# Interface edits in a minibinder designed against the tryptophan synthase alpha chain

The target was the tryptophan synthase alpha chain of Campylobacter jejuni subsp. jejuni serotype O:2. Its site comprised a largely hydrophobic floor of strands, bordered by loops and helices carrying polar and charged side chains.

Target sequence: MVDFRKFYKENANVAYTVLGYPNLQTSEAFLQRLDQSPIDILELGVAYSDPIADGEIIADAAKIALDQGVDIHSVFELLARIKTKKALVFMVYYNLIFSYGLEKFVKKAKSLGICALIVPELSFEESDDLIKECERYNIALITLVSVTTPKERVKKLVKHAKGFIYLLASIGITGTKSVEEAILQDKVKEIRSFTNLPIFVGFGIQNNQDVKRMRKVADGVIVGTSIVKCFKQGNLDIIMKDIEEIFKK

Starting binder, a three-helix protein of 66 residues: SEEAERQFLLAVLIVELEILHHFGAISDRQFREALGAGEDVPERVEPLEEFLRRTKERLKEAALRQ

In silico complex, binder last:
């Protein structure tokens, strides 16, 4: 398994994108310049089927990619043309993997330099078949933990974890920054009692001030919606500048 | 106990729903409906964060009464 600590020094800048948003040409141009970005670890979203959740910025981006005919095959072709020093991680739904074939997908992802998978709808109890293929090809299946995950559940989940721990901060913001930060700090401390893996936090990060605040809590910060929004206007130089501003130290 | 085990399983289910919501696989409305079916879902729109806190407090209180 890859050691994700090799991709960053003090704190990881983790970004999420939707491949094919606003189009594949922009996605490829961005990936060709990825090494000049502040991103250490890039999560690659692959649109597979029409999203259920209308009105979400990420769901709308996936719909745009699908409407242009983006699929897993065009994503694989795109990635075959990319060379990067940064970590590449797929964020995909299990149904895409299952339809492609578990081993075929994992083997192909490995050959393209993918080092981890995030599979949101796949619970730990349902993951045995995919874990076998991930272990066979040395790809990490990323463990997802919420601040609301019970301690006994955290212990069970992280026992077999590989790569990094994805900590969700989806709890309400009322009361807001100090209470939520204390809750996150307590959860990070709990996770660290069970594993030495790096812990990356993803929730509600809209700007550089949020990034700076979350760097104090965890080993890395995962920025999703705000990164996807950077791609809305389609000009690569502006996209790169906006990403630099989000992760500015 | 059976009730403690039931509350643990409900907490795990809530986390699974939170994950789906976090990644945009379900909408705010779908998430609220899954968590608070019927009487627990107010007619008025409220911040999702307040709804989650209130729902989890209710589940915790119910477990303590058992």
């Amino acid at each position: 398994m890859v050691d994700f600590r090799k991709f960053y020094k003090e704190n990881a800048n983790v970004a999420y994108t939707v491949l094919g948003y606003p189009n594949l040409q922009t996605s490829e141009a961005f990936l060709q310049r990825l090494d000049q970005s502040p991103i250490d670890i890039l999560e690659l979203g692959v649109a597979y089927s029409d999203p259920i959740a209308d009105g979400e910025i990420i769901a709308d981006a996936a719909k745009i990619a699908l409407d242009q005919g983006v699929d897993i095959h065009s994503v694989f072709e795109l990635l075959a043309r990319i060379k990067t020093k940064k970590a590449l991680v797929f964020m995909v739904y299990y149904n895409l993997i299952f339809s492609y074939g578990l081993e075929k997908f994992v083997k192909k992802a490995k050959s393209l330099g993918i080092c981890a998978l995030i599979v949101p709808e796949l619970s730990f109890e349902e993951s045995d078949d995919l874990i076998k293929e991930c272990e066979r090809y040395n790809i990490a299946l990323i463990t997802l933990v919420s601040v609301t995950t019970p301690k006994e559940r955290v212990k069970k989940l992280v026992k077999h974890a590989k790569g990094f721990i994805y900590l969700l901060a989806s709890i309400g913001i009322t009361g807001t920054k100090s209470v939520e930060e204390a809750i996150l700090q307590d959860k990070v401390k709990e996770i660290r009692s069970f594993t030495n893996l790096p812990i990356f936090v993803g929730f509600g990060i809209q700007n550089n001030q949020d990034v700076k605040r979350m760097r104090k809590v965890a080993d890395g910060v995962i920025v999703g919606t705000s990164i996807v929004k950077c791609f809305k206007q389609g000009n690569l130089d502006i996209i790169m500048k906006d990403i630099e501003e989000i992760f500015k130290k | 106990s059976e009730e403690a085990e039931r509350q643990f399983l409900l907490a795990v289910l809530i986390v699974e729903l939170e994950i789906l919501h976090h990644f945009g696989a379900i909408s705010d409305r779908q998430f609220r409906e899954a968590l608070g079916a019927g009487e627990d879902v107010p007619e008025r729109v409220e911040p999702l964060e307040e709804f989650l806190r209130r729902t989890k407090e209710r589940l915790k209180e119910a477990a303590l009464r058992q």

All structures were computed, and every binding effect was a prediction drawn from them rather than a measurement. Each design was made from, and compared with, the best so far, called the working design.

## 1. F8I+V12D+E18N

In binder helix 1, F8 rested against target P150 and R153, V12 touched target R153, and E18 hydrogen-bonded to target S146 and T148. The variant was predicted to lose much of its affinity. No reliable bound arrangement emerged. Lost packing and shorter polar reach may both have contributed.

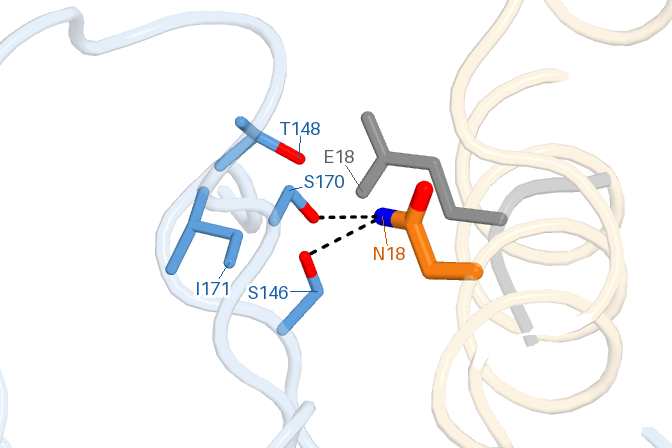
E18N beside target S146, T148, S170 and I171, with the old side chain gray, the new one orange and target residues blue. The close-ups each come from a single predicted structure, whose polar contacts are dashed; only those that persist from model to model count as bonds in the text.

## 2. F8Y+L48I+K56R

Binder F8 contacted target P150 and R153; in helix 3, L48 had no steady partner and K56 hydrogen-bonded to target T148. Placed in the working design, these edits left predicted binding about where it was. Y8 met target E152 and hydrogen-bonded to R153, I48 reached target I171, and R56 lay against target T148. The new contacts apparently only replaced those lost.

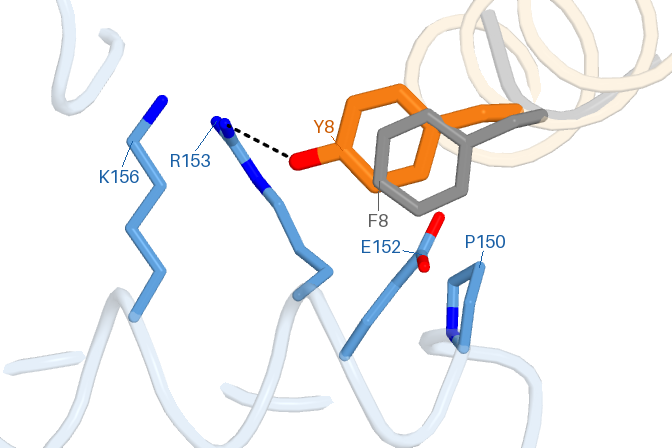
F8Y with target P150, E152, R153 and K156.

## 3. L9R+E33D+V45I

Binder L9, E33 and V45, one in each helix, had no persistent target contacts. Predicted binding by the variant surpassed that of the working design, which it replaced. The new residues also stayed clear of the target, but the binder shifted, bringing its R58 against target I52 and its L59 against target Y48 and E121. The benefit was probably indirect and could not be assigned to one edit.

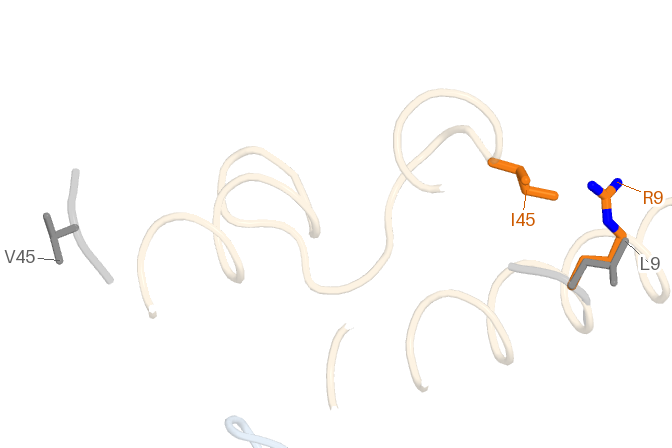
L9R and V45I, with no target residue near enough to draw.

## 4. R58I

Binder R58, in helix 3, formed a salt bridge with target D50 and leaned on I52. With R58I, the binder was predicted to be on par with the working design. The isoleucine settled against target P51 and I52, suggesting that nonpolar contact with this loop, perhaps aided by new hydrogen bonds elsewhere, could offset the salt bridge.

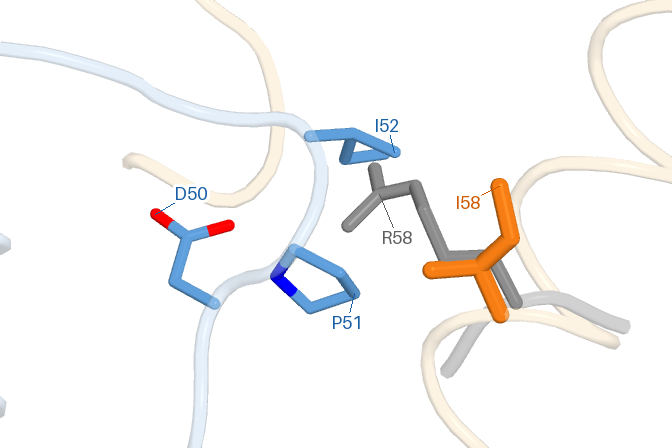
R58I with target D50, P51 and I52.

## 5. L59M

Binder L59, in helix 3, sat among target Y48, Y93 and E121. The L59M variant was predicted to gain slightly in affinity and became the working design. M59 kept those partners and added a backbone hydrogen bond to target Y48, while binder H22 gained one to the target G202 backbone. Flexible methionine may have fitted better beside the aromatic rings.

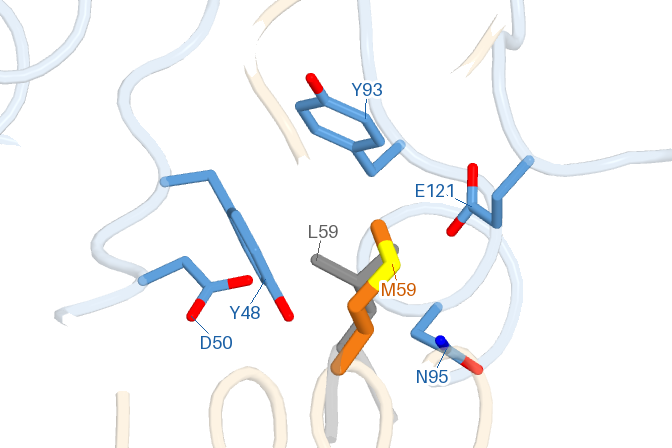
L59M with target Y48, Y93 and E121.

## 6. E16R+K60R+A62N

Binder E16, in helix 1, lay near the like-charged target E125; in helix 3, K60 touched target N95 and A62 touched target Y48. The edits left modeled binding essentially unchanged. R16 hydrogen-bonded to the target backbone at P120 and E121, R60 retained target N95, and N62 hydrogen-bonded to target Y48 and D50. Binder H22 lost contact with target G202 and F203, possibly canceling these gains.

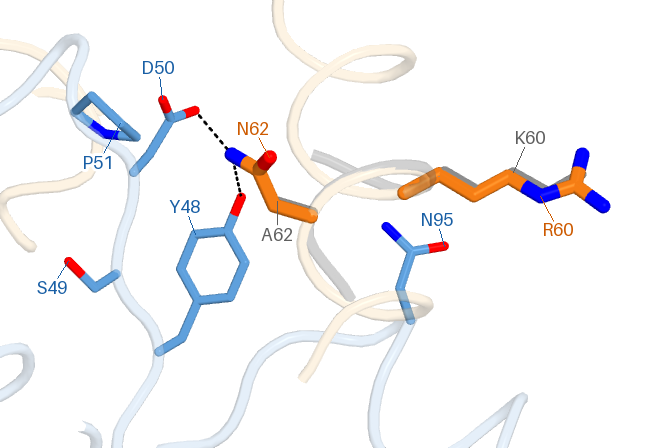
A62N and K60R with target Y48, D50 and N95.

## 7. I19L+H22Y+Q30E

In binder helix 1, I19 nestled against target P120, L144 and L168, while H22 hydrogen-bonded to target Y166 and G202 and touched L168 and F203. Binder Q30, in helix 2, met target I52. Computed binding by the variant trailed that of the working design. L19 retained only target L144, Y22 lost the bond to target G202, and E30 stayed on target I52. A poorer fit to the floor seemed likely, although no edit was isolated.

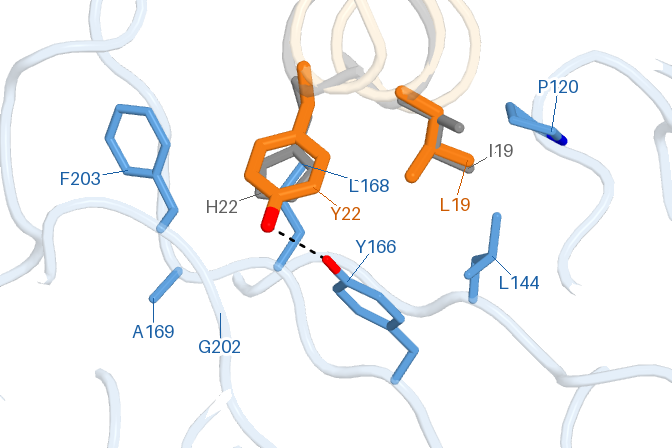
H22Y and I19L with target P120, L144, Y166, L168 and G202.

## 8. D28S+P47A+A62N

Binder D28 (helix 2) and P47 (helix 3) lacked steady partners, while A62 touched target Y48. These edits gave a binder predicted to be better than the working design, and were carried forward. S28 made a backbone hydrogen bond to target E56, N62 hydrogen-bonded to target Y48 and D50, and A47 found no partner. Removing an acid that had approached target E56 in the starting design may have helped, as may removing a helical proline.

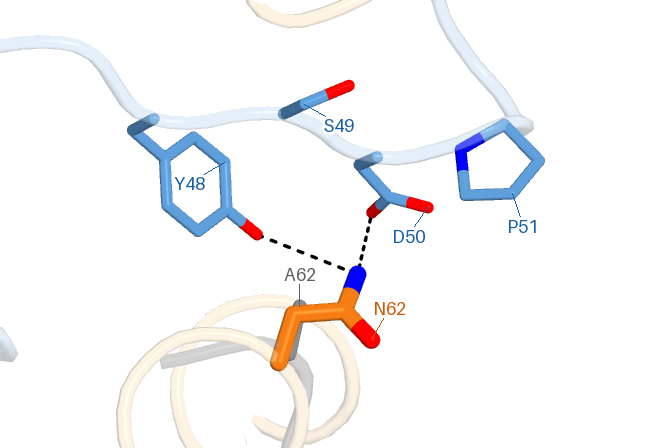
A62N with target Y48, S49, D50 and P51.

## 9. V15E+S28K+R58Q

Binder V15, in helix 1, touched target S146 and T149, S28 bonded to target E56, and R58 engaged target D50 and I52. The variant was expected to keep roughly the working design's affinity. E15 formed a salt bridge with target R153 and a hydrogen bond to T149; K28 kept the backbone bond and reached target I171; Q58 retained only target I52. Lost salt bridges to target D50 and E126 may have balanced the new one.

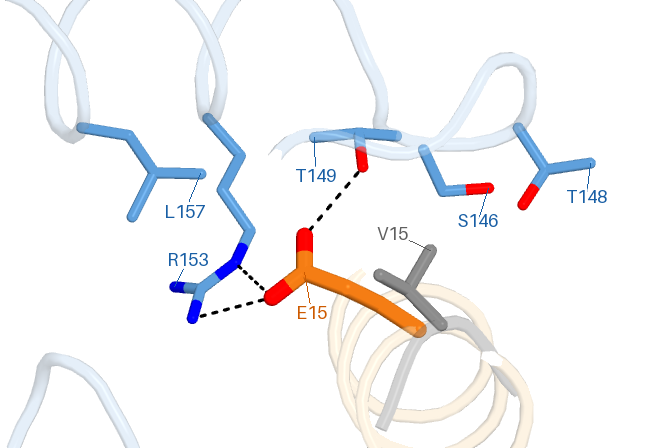
V15E with target S146, T149 and R153.

## 10. R32E

Binder R32, in helix 2, had no lasting target contact. Placed in the working design, R32E left predicted binding about level. E32 likewise found no partner, which probably explained why a charge reversal was tolerated.

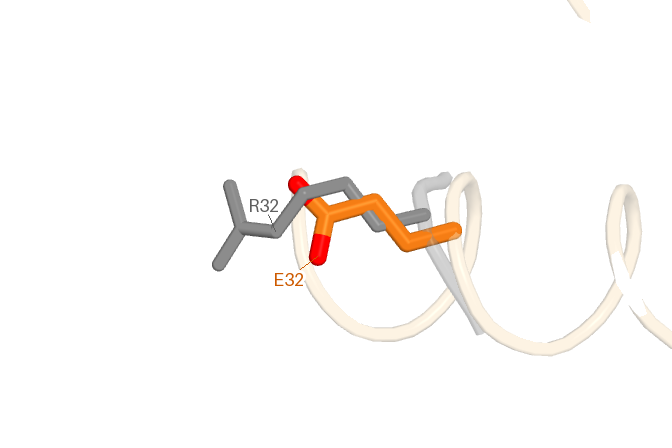
R32E, with no target residue near enough to draw.

## 11. R58N

Binder R58 paired with target D50 and lay along I52. Predicted binding by the R58N variant slightly trailed that of the working design. N58 held no steady contact, and binder M59 lost its packing against target Y48. Because isoleucine and glutamine had both retained target I52 without evident cost, reaching that residue seemed more important than carrying a charge.

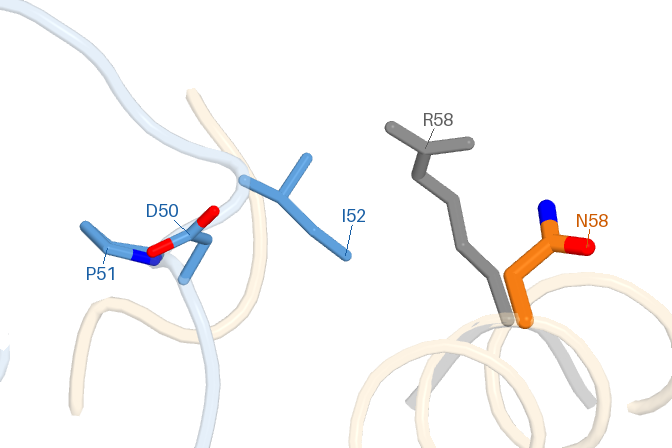
R58N with target D50, P51 and I52.

## 12. N62A

Binder N62 hydrogen-bonded to target Y48 and D50. With alanine restored, the binder was computed to be on par with the working design. A62 still rested on target Y48, without either bond. Those bonds therefore appeared dispensable, and the gain in design 8 more likely came from D28S, P47A or both.

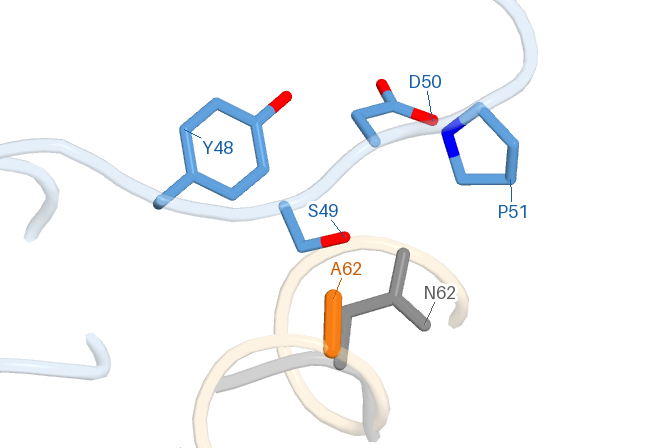
N62A with target Y48, S49, D50 and P51.

## 13. D40N+E50D+N62S

Binder D40 (in a loop) and E50 (helix 3) had no regular partners, whereas N62 bonded to target Y48 and D50. The variant was predicted to retain about the same affinity. Binder positions 40 and 50 remained free, and S62 lay against target Y48, again suggesting that a small side chain sufficed there.

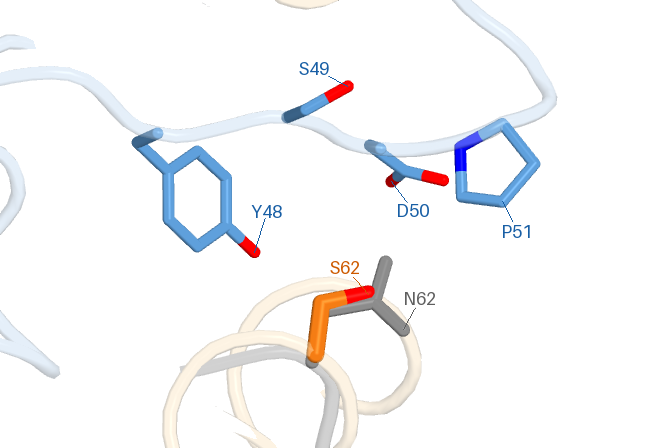
N62S with target Y48, S49, D50 and P51.

## 14. V15Y+H22W+S27I

Binder V15 touched target S146 and T149, H22 bonded to target Y166 beside L168 and G202, and loop residue S27 met target E56. Placed in the working design, the edits shifted predicted binding sharply for the worse. The binder could not be positioned with confidence. All three side chains grew, so crowding was a plausible but unconfirmed cause.

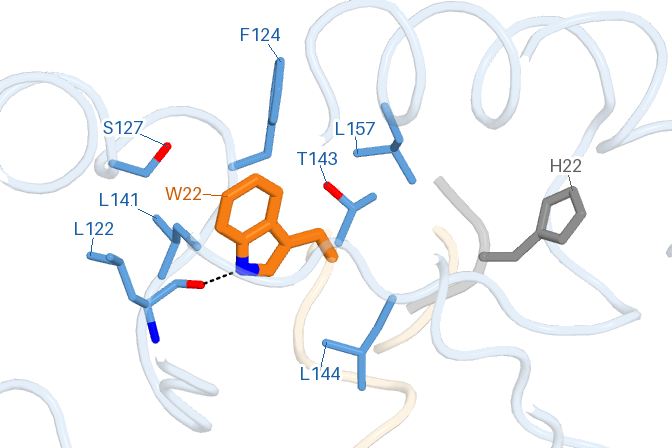
H22W, with the previous binder overlaid on the new pose, beside target L122, F124, L141 and L144.

## 15. F8P+H22M+S28Y

Binder F8 covered target P150 and R153, H22 bonded to target Y166, and S28 to target E56. Modeled binding by the variant fell far behind that of the working design. P8 only grazed target P150; M22 contacted target L168, I171 and F203 but lost Y166; Y28 kept the backbone bond. Proline may have disturbed helix 1 while removing aromatic packing, and methionine probably could not replace histidine's hydrogen bond. Their separate costs remained unknown.

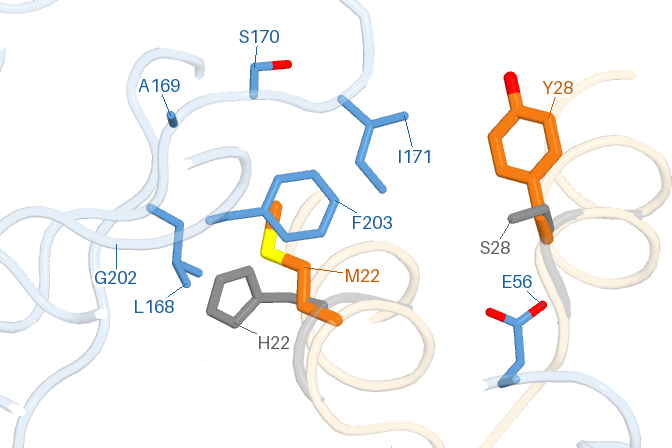
H22M and S28Y with target E56, L168, I171 and F203.

## 16. I26R+F31W+N62M

Binder loop residue I26 brushed target A53 and E56, F31 in helix 2 touched target I173, and N62 bonded to target Y48 and D50. The edits gave a binder predicted to be far poorer than the working design. Its placement was too uncertain for contacts to explain the result. Added charge or bulk may have disrupted the binder's fold or fit.

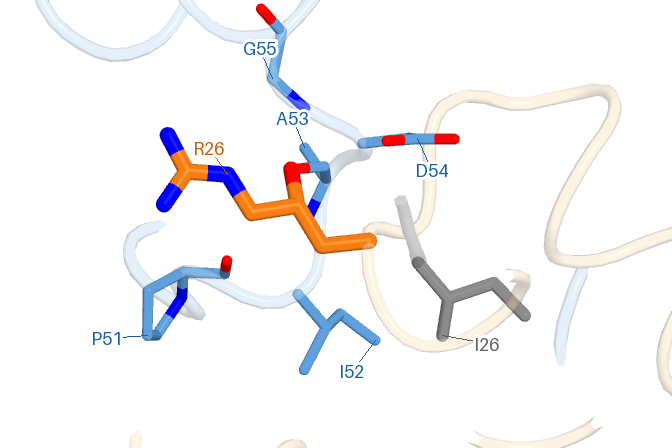
I26R with target P51, I52, A53, D54 and G55.

## Final design and the preferences of the site

Design 8 was the overall best, with far better predicted binding than the start. It carried L9R+D28S+E33D+V45I+P47A+L59M+A62N.

Final sequence: SEEAERQFRLAVLIVELEILHHFGAISSRQFRDALGAGEDVPERIEALEEFLRRTKERMKENALRQ

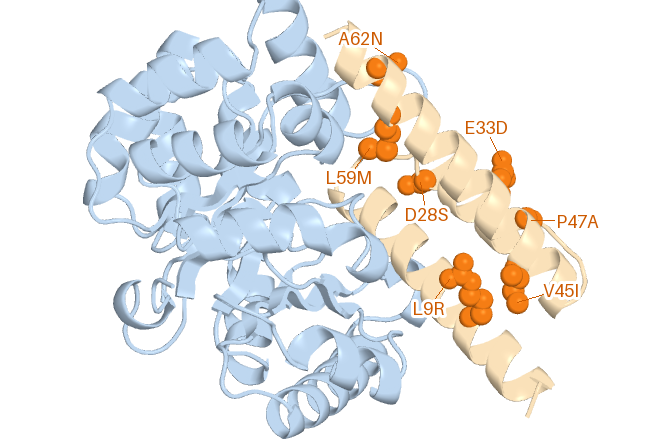
The final complex, with the target pale blue, the binder pale orange and side chains differing from the start as orange spheres.

The predictions favored a binder whose first helix covered the hydrophobic floor: branched I19 against target P120, L144 and L168, and H22 hydrogen-bonded to target Y166. Binder F23, never edited, reached target M91 and I118 among others. At the rim, the favored designs kept an aromatic residue at binder position 8 and nonpolar V12 against target R153, with E18 bonded to target S146 and T148. Evidence for the edited helix 1 positions came only from combined edits.

In binder helix 3, the predictions favored a residue at 58 able to reach target I52, methionine slightly over leucine at 59, and alanine, serine or asparagine at 62 against target Y48. Extra polar contacts often brought no predicted gain, whereas some edits outside the interface did. The models argued against shortening binder residue 58 to asparagine, and against combinations that replaced H22, put proline at 8 or aspartate at 12, or added bulk at 15, 26, 27 or 31.